Side-chain edits in an antibody Fv against Schistosoma charged multivesicular body protein 1a

The helical site on Schistosoma charged multivesicular body protein 1a poses a problem of mixed chemistry. Arginine and lysine lie close to acidic residues and to nonpolar patches of leucine, isoleucine and methionine. A binder has to accommodate both signs of charge while covering the hydrocarbon between them.

Target sequence: MFGNRTDKLQDSLIQLRISAKQVMRFSEKAARESEVQKQKLKKALTSGNIECGRIYAENAIRKQKESTNYLRMASRFDAVQSRVQTALTMNQVYFYRHCNFRW

Starting antibody Fv: VH: QVQLVQSGAEVKKPGASVKVSCKASGYTFTDHKMNWVRQAPGQGLEWIGWIFPLSGVTKYNEKFKGRVTMTRDTSISTAYMELSRLRSDDTAVYYCATEEVEEEKGLEYWGQGTLVTVSS VL: DIQMTQSPSSLSASVGDRVTITCKASQNILSYLAWFQQKPGKAPKALIYSASNLQSGVPSRFSGSGSGTDFTLTISSLQPEDFATYYCQQDLFFPYTFGQGTKLEIK

Predicted structure:
Amino acid sequence: MFGNRTDKLQDSLIQLRISAKQVMRFSEKAARESEVQKQKLKKALTSGNIECGRIYAENAIRKQKESTNYLRMASRFDAVQSRVQTALTMNQVYFYRHCNFRW
Amino acid sequence: QVQLVQSGAEVKKPGASVKVSCKASGYTFTDHKMNWVRQAPGQGLEWIGWIFPLSGVTKYNEKFKGRVTMTRDTSISTAYMELSRLRSDDTAVYYCATEEVEEEKGLEYWGQGTLVTVSS
Amino acid sequence: DIQMTQSPSSLSASVGDRVTITCKASQNILSYLAWFQQKPGKAPKALIYSASNLQSGVPSRFSGSGSGTDFTLTISSLQPEDFATYYCQQDLFFPYTFGQGTKLEIK
């Protein structure tokens, strides 16, 4: 009984952090792709190619929204992680009180 | 190639605030987190937090929450860290450092540091 | 917070020596550990990321190993420019935390 729940909570913390890091990676990638489209937009406008510029602008906006959505996902993982950390802390405090009191 | 240039040393009284700047060049500023780390004289390193410049999202070390604000100006590729209600134990060199998330290379490039001295 | 404990706190060695510095995390951090070198009056310089990967431009005499809670930085043949303070750092959990440092001095 003792330690088994703590191990599962610690494993959950690691998995949540890994998931948050993956989502942050996706967000950074989407941000870079948005910048690429913005540079293509700059070139298209400089050369008077307005129709291609409109496409690049739309692509840049879509990728920026994708990046923001990944950041929101990371925030949700952080919130869950905080709840799991609280449970781990409370489990350790409860274990200490009940074990030390009995012995 | 990658360069982080910080603002100059500051001397402050207790209770004041300080704002340190970090100007980035040699990479796309909005693509990487900007971290802030401090080092008190003769001591080790302490992480303060980061900002992601694209969104302005921040993560702070709870030790500094309520006293630290991180911002950026993407038009000049500059990140800022403001620490308020300064105390003498806030005397330290403050560093900015980049963190690329995709390749997970950690705190890869560092600024030269900004000495902030808090004294009566 | 995750505590990072380095051993030894300081170390004297000669040019050409093989040096080993250890870092212990207070809980499992997988391989999310970095090593930094700092010389007096200078910013830290990144050496190792993800426990064992060499940062760009870092000499091959530096190597890192370990996973979980126990990590090692090794310098296979010390050069005069390697005398510095070395820090480990975990970047899996917030807040990011550093070891207390290991000062490597010339014997």

Residues are numbered sequentially along each chain, not by an antibody convention. All structures and outcomes here are computed, and nothing is measured in the laboratory.

In the starting model, the light chain covers the target from Leu13 to Lys21. Heavy-chain CDR-H3 meets target Met24, Arg25, Glu28 and Arg32, while CDR-H2 reaches Ala31 and Leu71.

Mutant 1. Compared with the starting design, heavy-chain D31M is predicted to bind about equally well. Asp31, in CDR-H1, rests against target Arg32 without forming a salt bridge. Methionine keeps that contact and adds target Ala31, while heavy-chain Glu102 comes close to the like charge of target Glu28. The acid at position 31 appears dispensable, and the extra nonpolar contact brings no net gain. The edit is not kept.

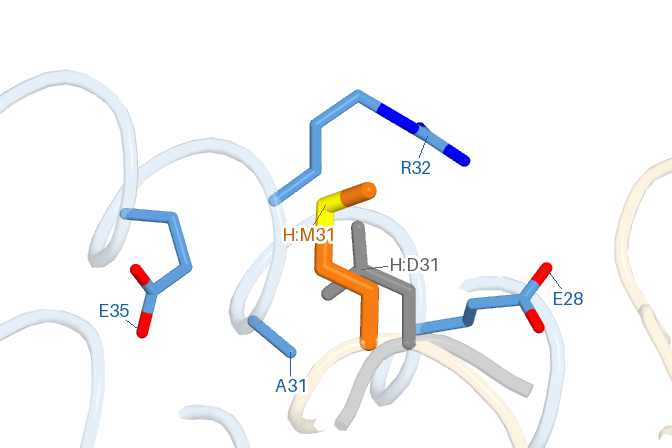
Heavy-chain D31M near target Glu28, Ala31, Arg32 and Glu35, with the old side chain gray, the new one orange and target residues blue. The close-ups each come from a single predicted structure, whose polar contacts are dashed; the description keeps to bonds found in a majority of the models.

Mutant 2. With heavy-chain V101T/light-chain F94Y, modelled binding rises. Val101, in CDR-H3, lies against target Met24 and Arg25 and hydrogen-bonds to Glu28 through its backbone. Threonine gives up the Arg25 contact but adds a side-chain hydrogen bond to Glu28. In CDR-L3, Tyr94 keeps the phenylalanine's contact with target Arg17 and extends to Asp78. Heavy-chain Leu54 also picks up target Gln64. Each edit adds a hydroxyl near a target acid with little change in shape, a plausible benefit, but neither can be credited alone. Both are carried forward.

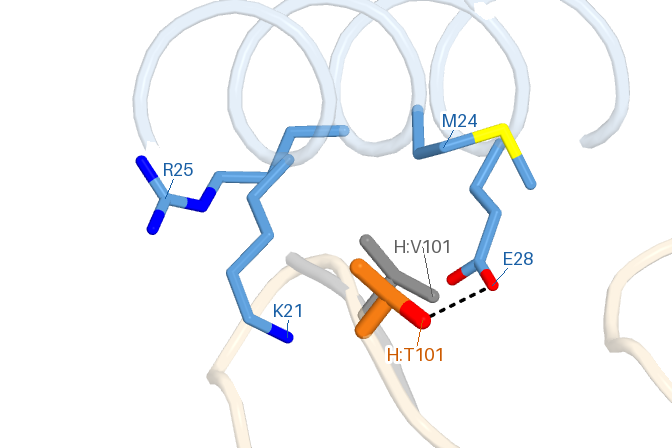
Heavy-chain V101T beside target Lys21, Met24, Arg25 and Glu28.

Mutant 3. For heavy-chain K33R, predicted affinity is up on the best design so far. Lys33, in CDR-H1, touches target Met24, whereas arginine lies against Glu28 and forms a salt bridge with it. Nearby, heavy-chain Asp31 gains a backbone hydrogen bond to target Arg32, and Leu54 trades target Gln64 for Arg32 and Glu35. Heavy-chain Thr28 and Phe52 lose target Glu35 and Leu71, respectively. Since the charge is unchanged, the gain probably reflects the reach and flat guanidinium group of arginine, which pairs well with a carboxylate. The edit is kept.

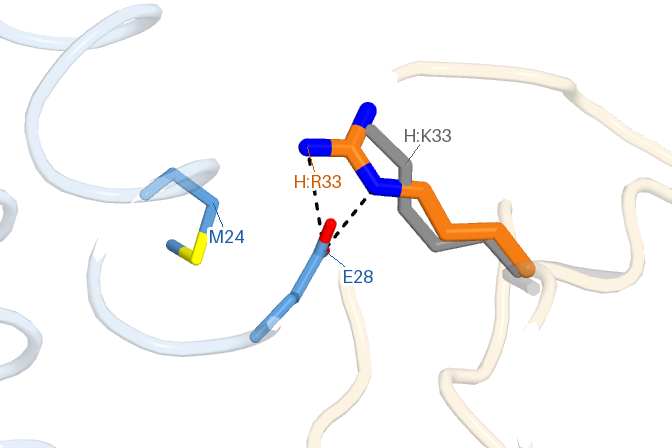
Heavy-chain K33R with target Met24 and Glu28, the old binder laid onto the new pose.

Mutant 4. Against the best design so far, heavy-chain E100D is expected to bind much the same. Glu100, in CDR-H3, sits near target Glu28 in the starting model but has no persistent target contact in the current one. Aspartate has none either, so shortening the acid seems to matter little. Glu100 stays.

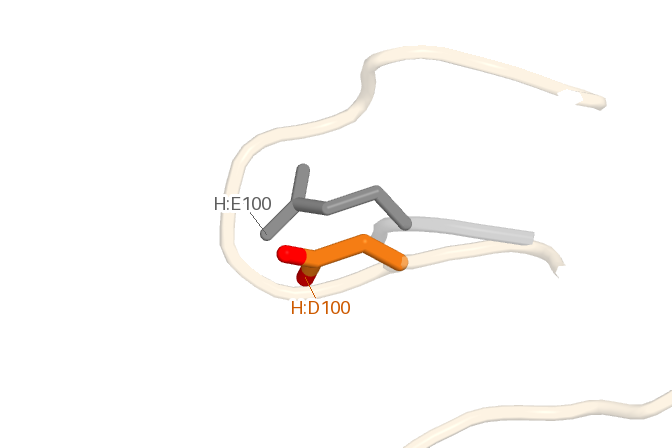
Heavy-chain E100D, with no target residue near enough to be drawn.

Mutant 5. With light-chain L92D, binding drops sharply, according to the model. Leu92, in CDR-L3, lies against target Arg17 and hydrogen-bonds to it through the backbone. Aspartate replaces both interactions with a salt bridge. Light-chain Tyr94 also loses Arg17, and Asn28 leaves target Ile14 for a backbone hydrogen bond to Arg17. The likely explanation is that the arginine's long side chain is better held by nonpolar neighbours, and that the ion pair does not repay the disturbed packing and the cost of stripping water from an acid. The edit is discarded.

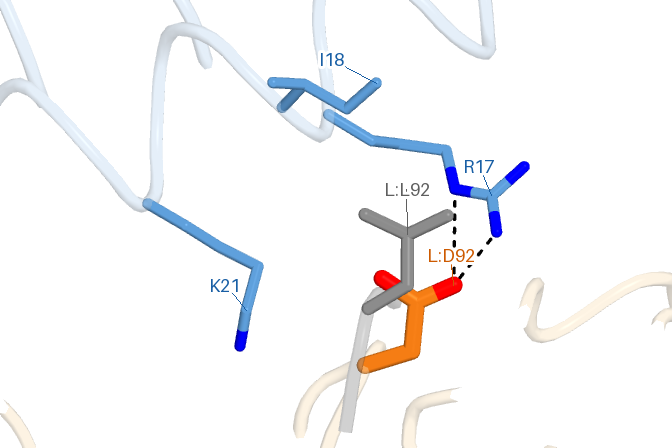
Light-chain L92D beside target Arg17, Ile18 and Lys21.

Mutant 6. For heavy-chain D31G/E100D, predicted affinity is flat. Glycine loses the packing of Asp31 against target Arg32 but retains the backbone hydrogen bond, and position 100 again makes no lasting contact. Together with the methionine mutant, this suggests that the side chain at position 31 contributes little. Neither edit is kept.

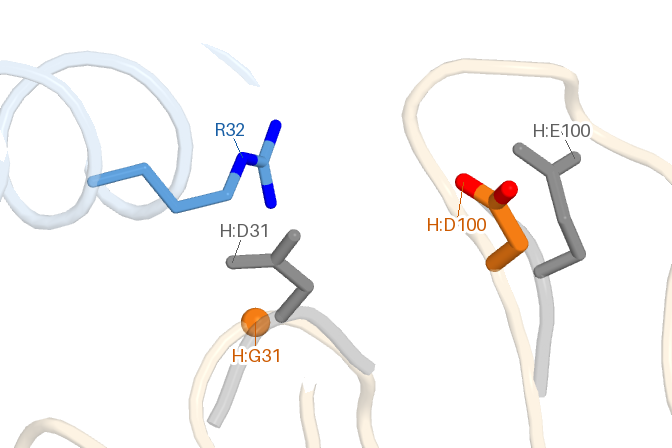
Heavy-chain D31G/E100D with target Arg32.

Mutant 7. Light-chain N28S and the best design so far are predicted to bind about equally. Asn28, in CDR-L1, rests on target Ile14, which the shorter serine only grazes. A polar amide is an indifferent partner for isoleucine, so there is probably little to lose. Asn28 is retained.

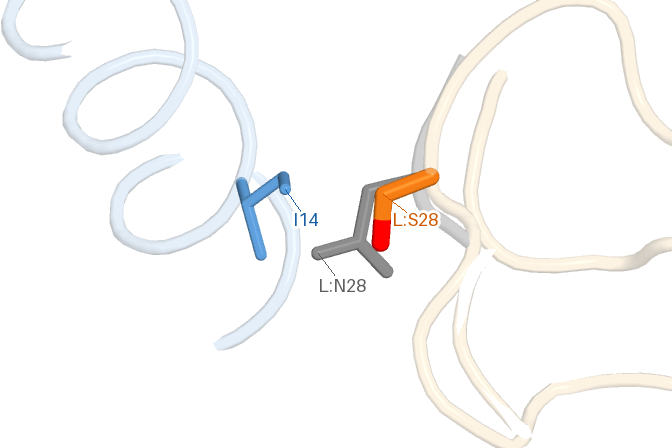
Light-chain N28S beside target Ile14.

Mutant 8. With heavy-chain F52L, computed binding falls. Phe52, in CDR-H2, lies against target Glu28. Leucine keeps that contact, but neighbouring heavy-chain Leu54 loses target Arg32. The broad, flat ring may fill this space and support the loop better than a branched side chain does, although the contacts change only modestly. Phe52 stays.

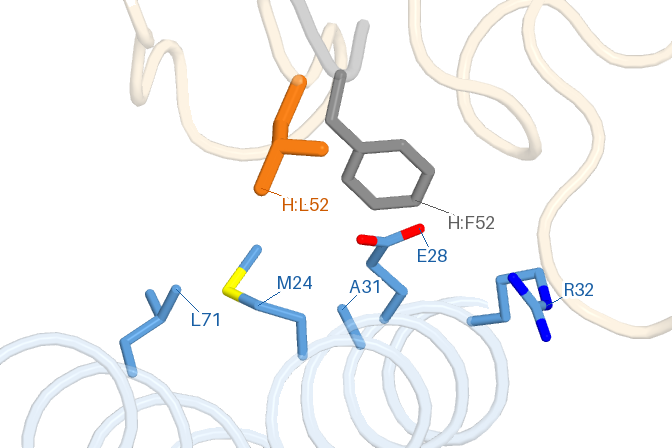
Heavy-chain F52L among target Met24, Glu28, Ala31, Arg32 and Leu71.

Mutant 9. For heavy-chain R33S/E102S, predicted affinity is far down. The edits remove the partners of two salt bridges, Arg33 with target Glu28 and Glu102, in CDR-H3, with target Arg32. The mutant cannot be placed reliably on the target, so its contacts are unknown. Serine lacks the charge and length to replace either residue, but this mutant cannot apportion the loss between them. Both edits are dropped.

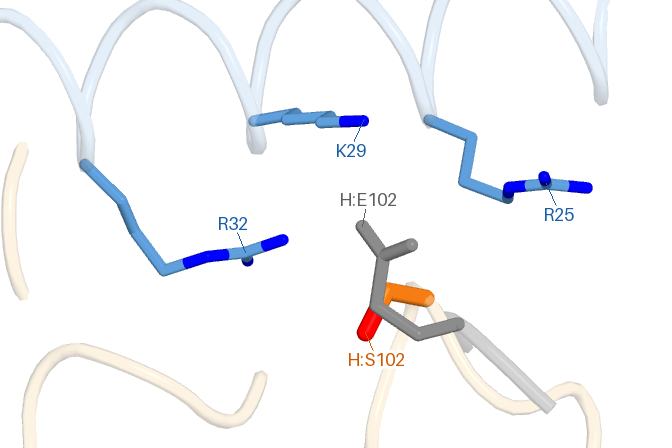
Heavy-chain E102S near target Arg25, Lys29 and Arg32, the mutant laid onto the earlier design's pose.

Mutant 10. Relative to the best design so far, heavy-chain R33V is predicted to bind far more weakly. Short, nonpolar valine cannot reproduce the arginine's salt bridge to target Glu28, and no dependable binding arrangement emerges. Because Glu102 is intact, replacing Arg33 is by itself enough for a large loss. The edit is not adopted.

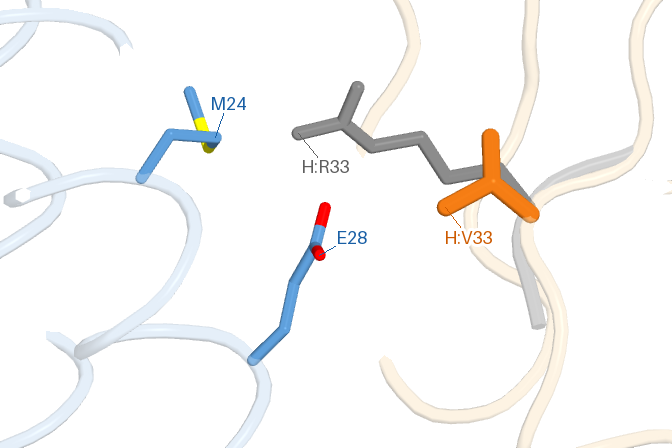
Heavy-chain R33V with target Met24 and Glu28, the mutant superposed on the earlier design's pose.

Mutant 11. With heavy-chain R33N, modelled binding falls steeply. Asparagine can donate hydrogen bonds, but it is neutral and much shorter than the arginine that reaches target Glu28, and the complex is again too uncertain to interpret. Polarity alone appears insufficient. The series points to a long, positively charged side chain, with lysine workable and arginine preferred. Arg33 stays.

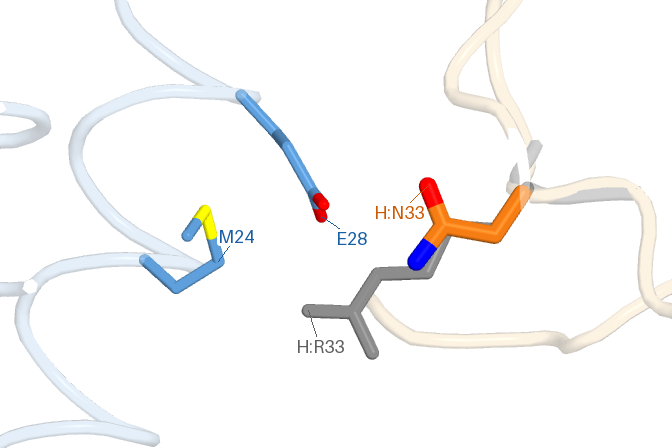
Heavy-chain R33N with target Met24 and Glu28, the mutant overlaid on the earlier design's pose.

Mutant 12. For light-chain N28W, expected affinity is essentially unchanged. Tryptophan rests on target Ile14 as asparagine does, and the large ring finds no additional partner. With serine also tolerated, this position behaves like a permissive edge of the interface. The edit is not kept.

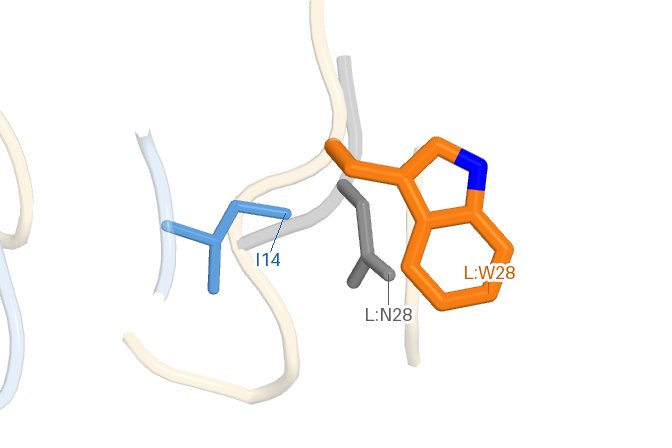
Light-chain N28W beside target Ile14.

Mutant 13. Compared with the best design so far, heavy-chain T101L is predicted to bind more weakly. Thr101 hydrogen-bonds to target Glu28, whereas leucine can only lean against it. Heavy-chain Asp31 also loses its backbone hydrogen bond to target Arg32. A small hydroxyl-bearing residue probably suits this carboxylate better than bulky hydrocarbon. That fits a role for V101T in mutant 2, though leucine differs in size from valine and so does not prove one. Thr101 is retained.

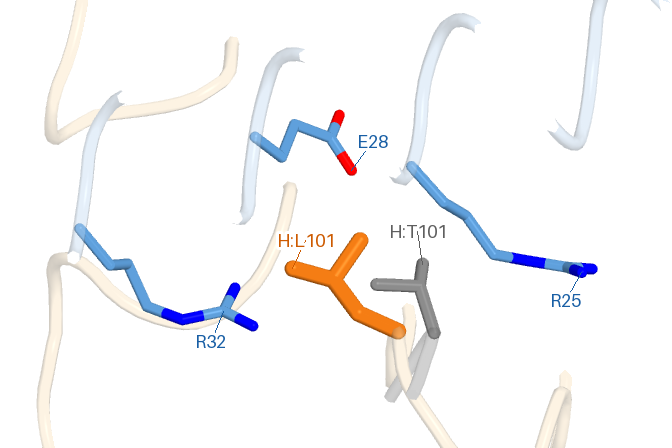
Heavy-chain T101L among target Arg25, Glu28 and Arg32.

Mutant 14. With light-chain L92D/Y94D, binding declines greatly in the model. Leu92 and Tyr94 both lie against target Arg17, and with acids in their places no trustworthy complex is obtained. Adding negative charge beside light-chain Asp91 may cause repulsion as well as removing nonpolar cover. L92D alone already gives a large loss, so the effect of Y94D is unresolved. Neither edit is kept.

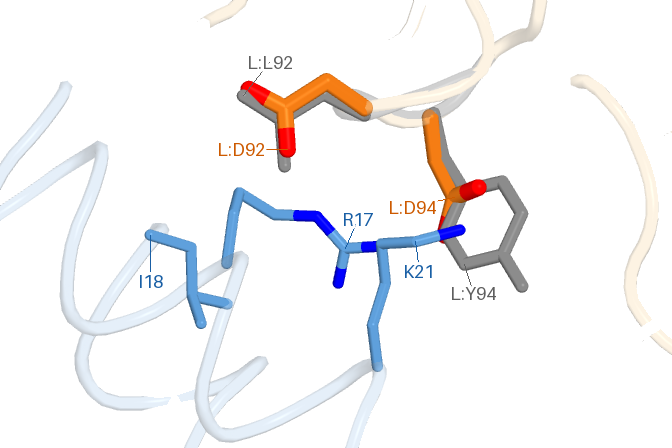
Light-chain L92D/Y94D near target Arg17, Ile18 and Lys21, the mutant laid onto the earlier design's pose.

Mutant 15. For heavy-chain L54A, predicted affinity is up. Leu54, in CDR-H2, touches target Ala31, Arg32 and Glu35, while alanine touches only Ala31. Heavy-chain Phe52 now reaches target Arg32, and Asp31 loses its backbone hydrogen bond to that residue. The contacts do not clearly explain the gain. Possibly the smaller side chain takes hydrocarbon away from two charged groups and lets the aromatic ring settle against the arginine. The edit is carried forward.

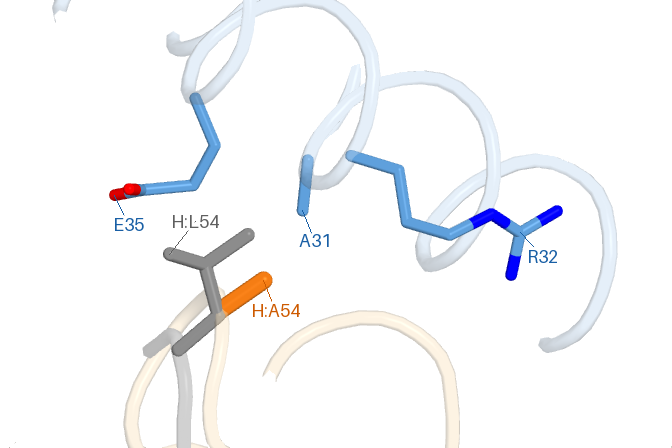
Heavy-chain L54A beside target Ala31, Arg32 and Glu35.

Mutant 16. Against the best design so far, heavy-chain S55T is expected to bind about the same. Ser55, in CDR-H2, only brushes target Ala31, and threonine adds an equally faint contact with Ser67. Heavy-chain Asp31 regains its backbone hydrogen bond to target Arg32. Meanwhile heavy-chain Phe52 loses Arg32, Ala54 loses Ala31, and Lys59 loses its salt bridge to target Asp78. These shifts either offset one another or count for little. Ser55 stays.

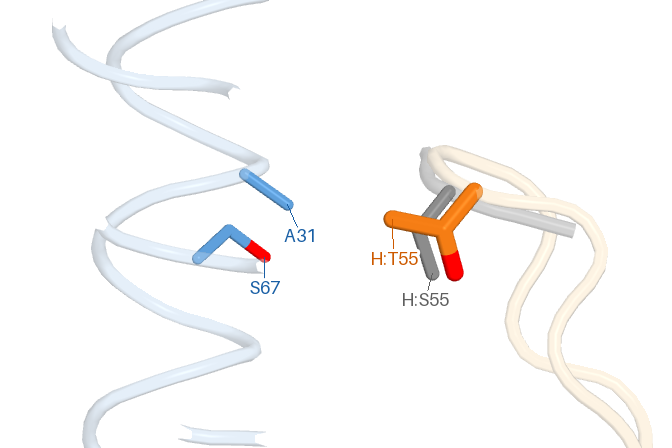
Heavy-chain S55T near target Ala31 and Ser67.

The best design overall is mutant 15, which combines heavy-chain K33R/L54A/V101T with light-chain F94Y. It is predicted to bind far better than the starting design, and its interface is modelled with confidence.

Final design: VH: QVQLVQSGAEVKKPGASVKVSCKASGYTFTDHRMNWVRQAPGQGLEWIGWIFPASGVTKYNEKFKGRVTMTRDTSISTAYMELSRLRSDDTAVYYCATEETEEEKGLEYWGQGTLVTVSS VL: DIQMTQSPSSLSASVGDRVTITCKASQNILSYLAWFQQKPGKAPKALIYSASNLQSGVPSRFSGSGSGTDFTLTISSLQPEDFATYYCQQDLFYPYTFGQGTKLEIK

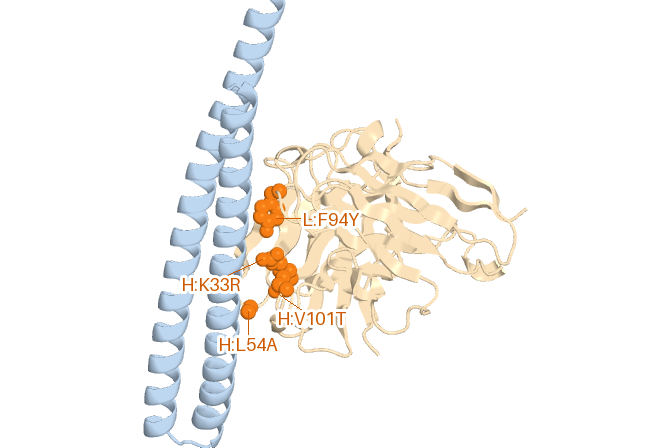
The whole final complex, with the target pale blue, the binder pale orange and side chains that differ from the start as orange spheres.

The predictions favor a binder that pairs charges through its heavy chain and supplies nonpolar cover through its light chain. The clearest preference is for arginine at heavy-chain position 33, opposite target Glu28. Aromatic Phe52 and small Ala54 are favored nearby. Threonine outperforms leucine at position 101, although its hydrogen bond is not among the final model's contacts. Heavy-chain Glu102, Glu104 and Lys59 form salt bridges with target Arg32, Arg25 and Asp78, respectively, but none is tested alone.

On the light chain, Leu92, Phe93 and Tyr94 surround target Arg17, and Leu30 and Tyr32 cover the patch formed by target Ile14, Ile18 and Lys21. Of these, only Leu92 is edited in isolation. Heavy-chain positions 31, 55 and 100 and light-chain position 28 tolerate the edits tried without benefit. The predictions argue against short, neutral residues at heavy-chain position 33 and leucine at heavy-chain positions 52, 54 and 101. They also argue against an acid at light-chain position 92, even one that forms a salt bridge.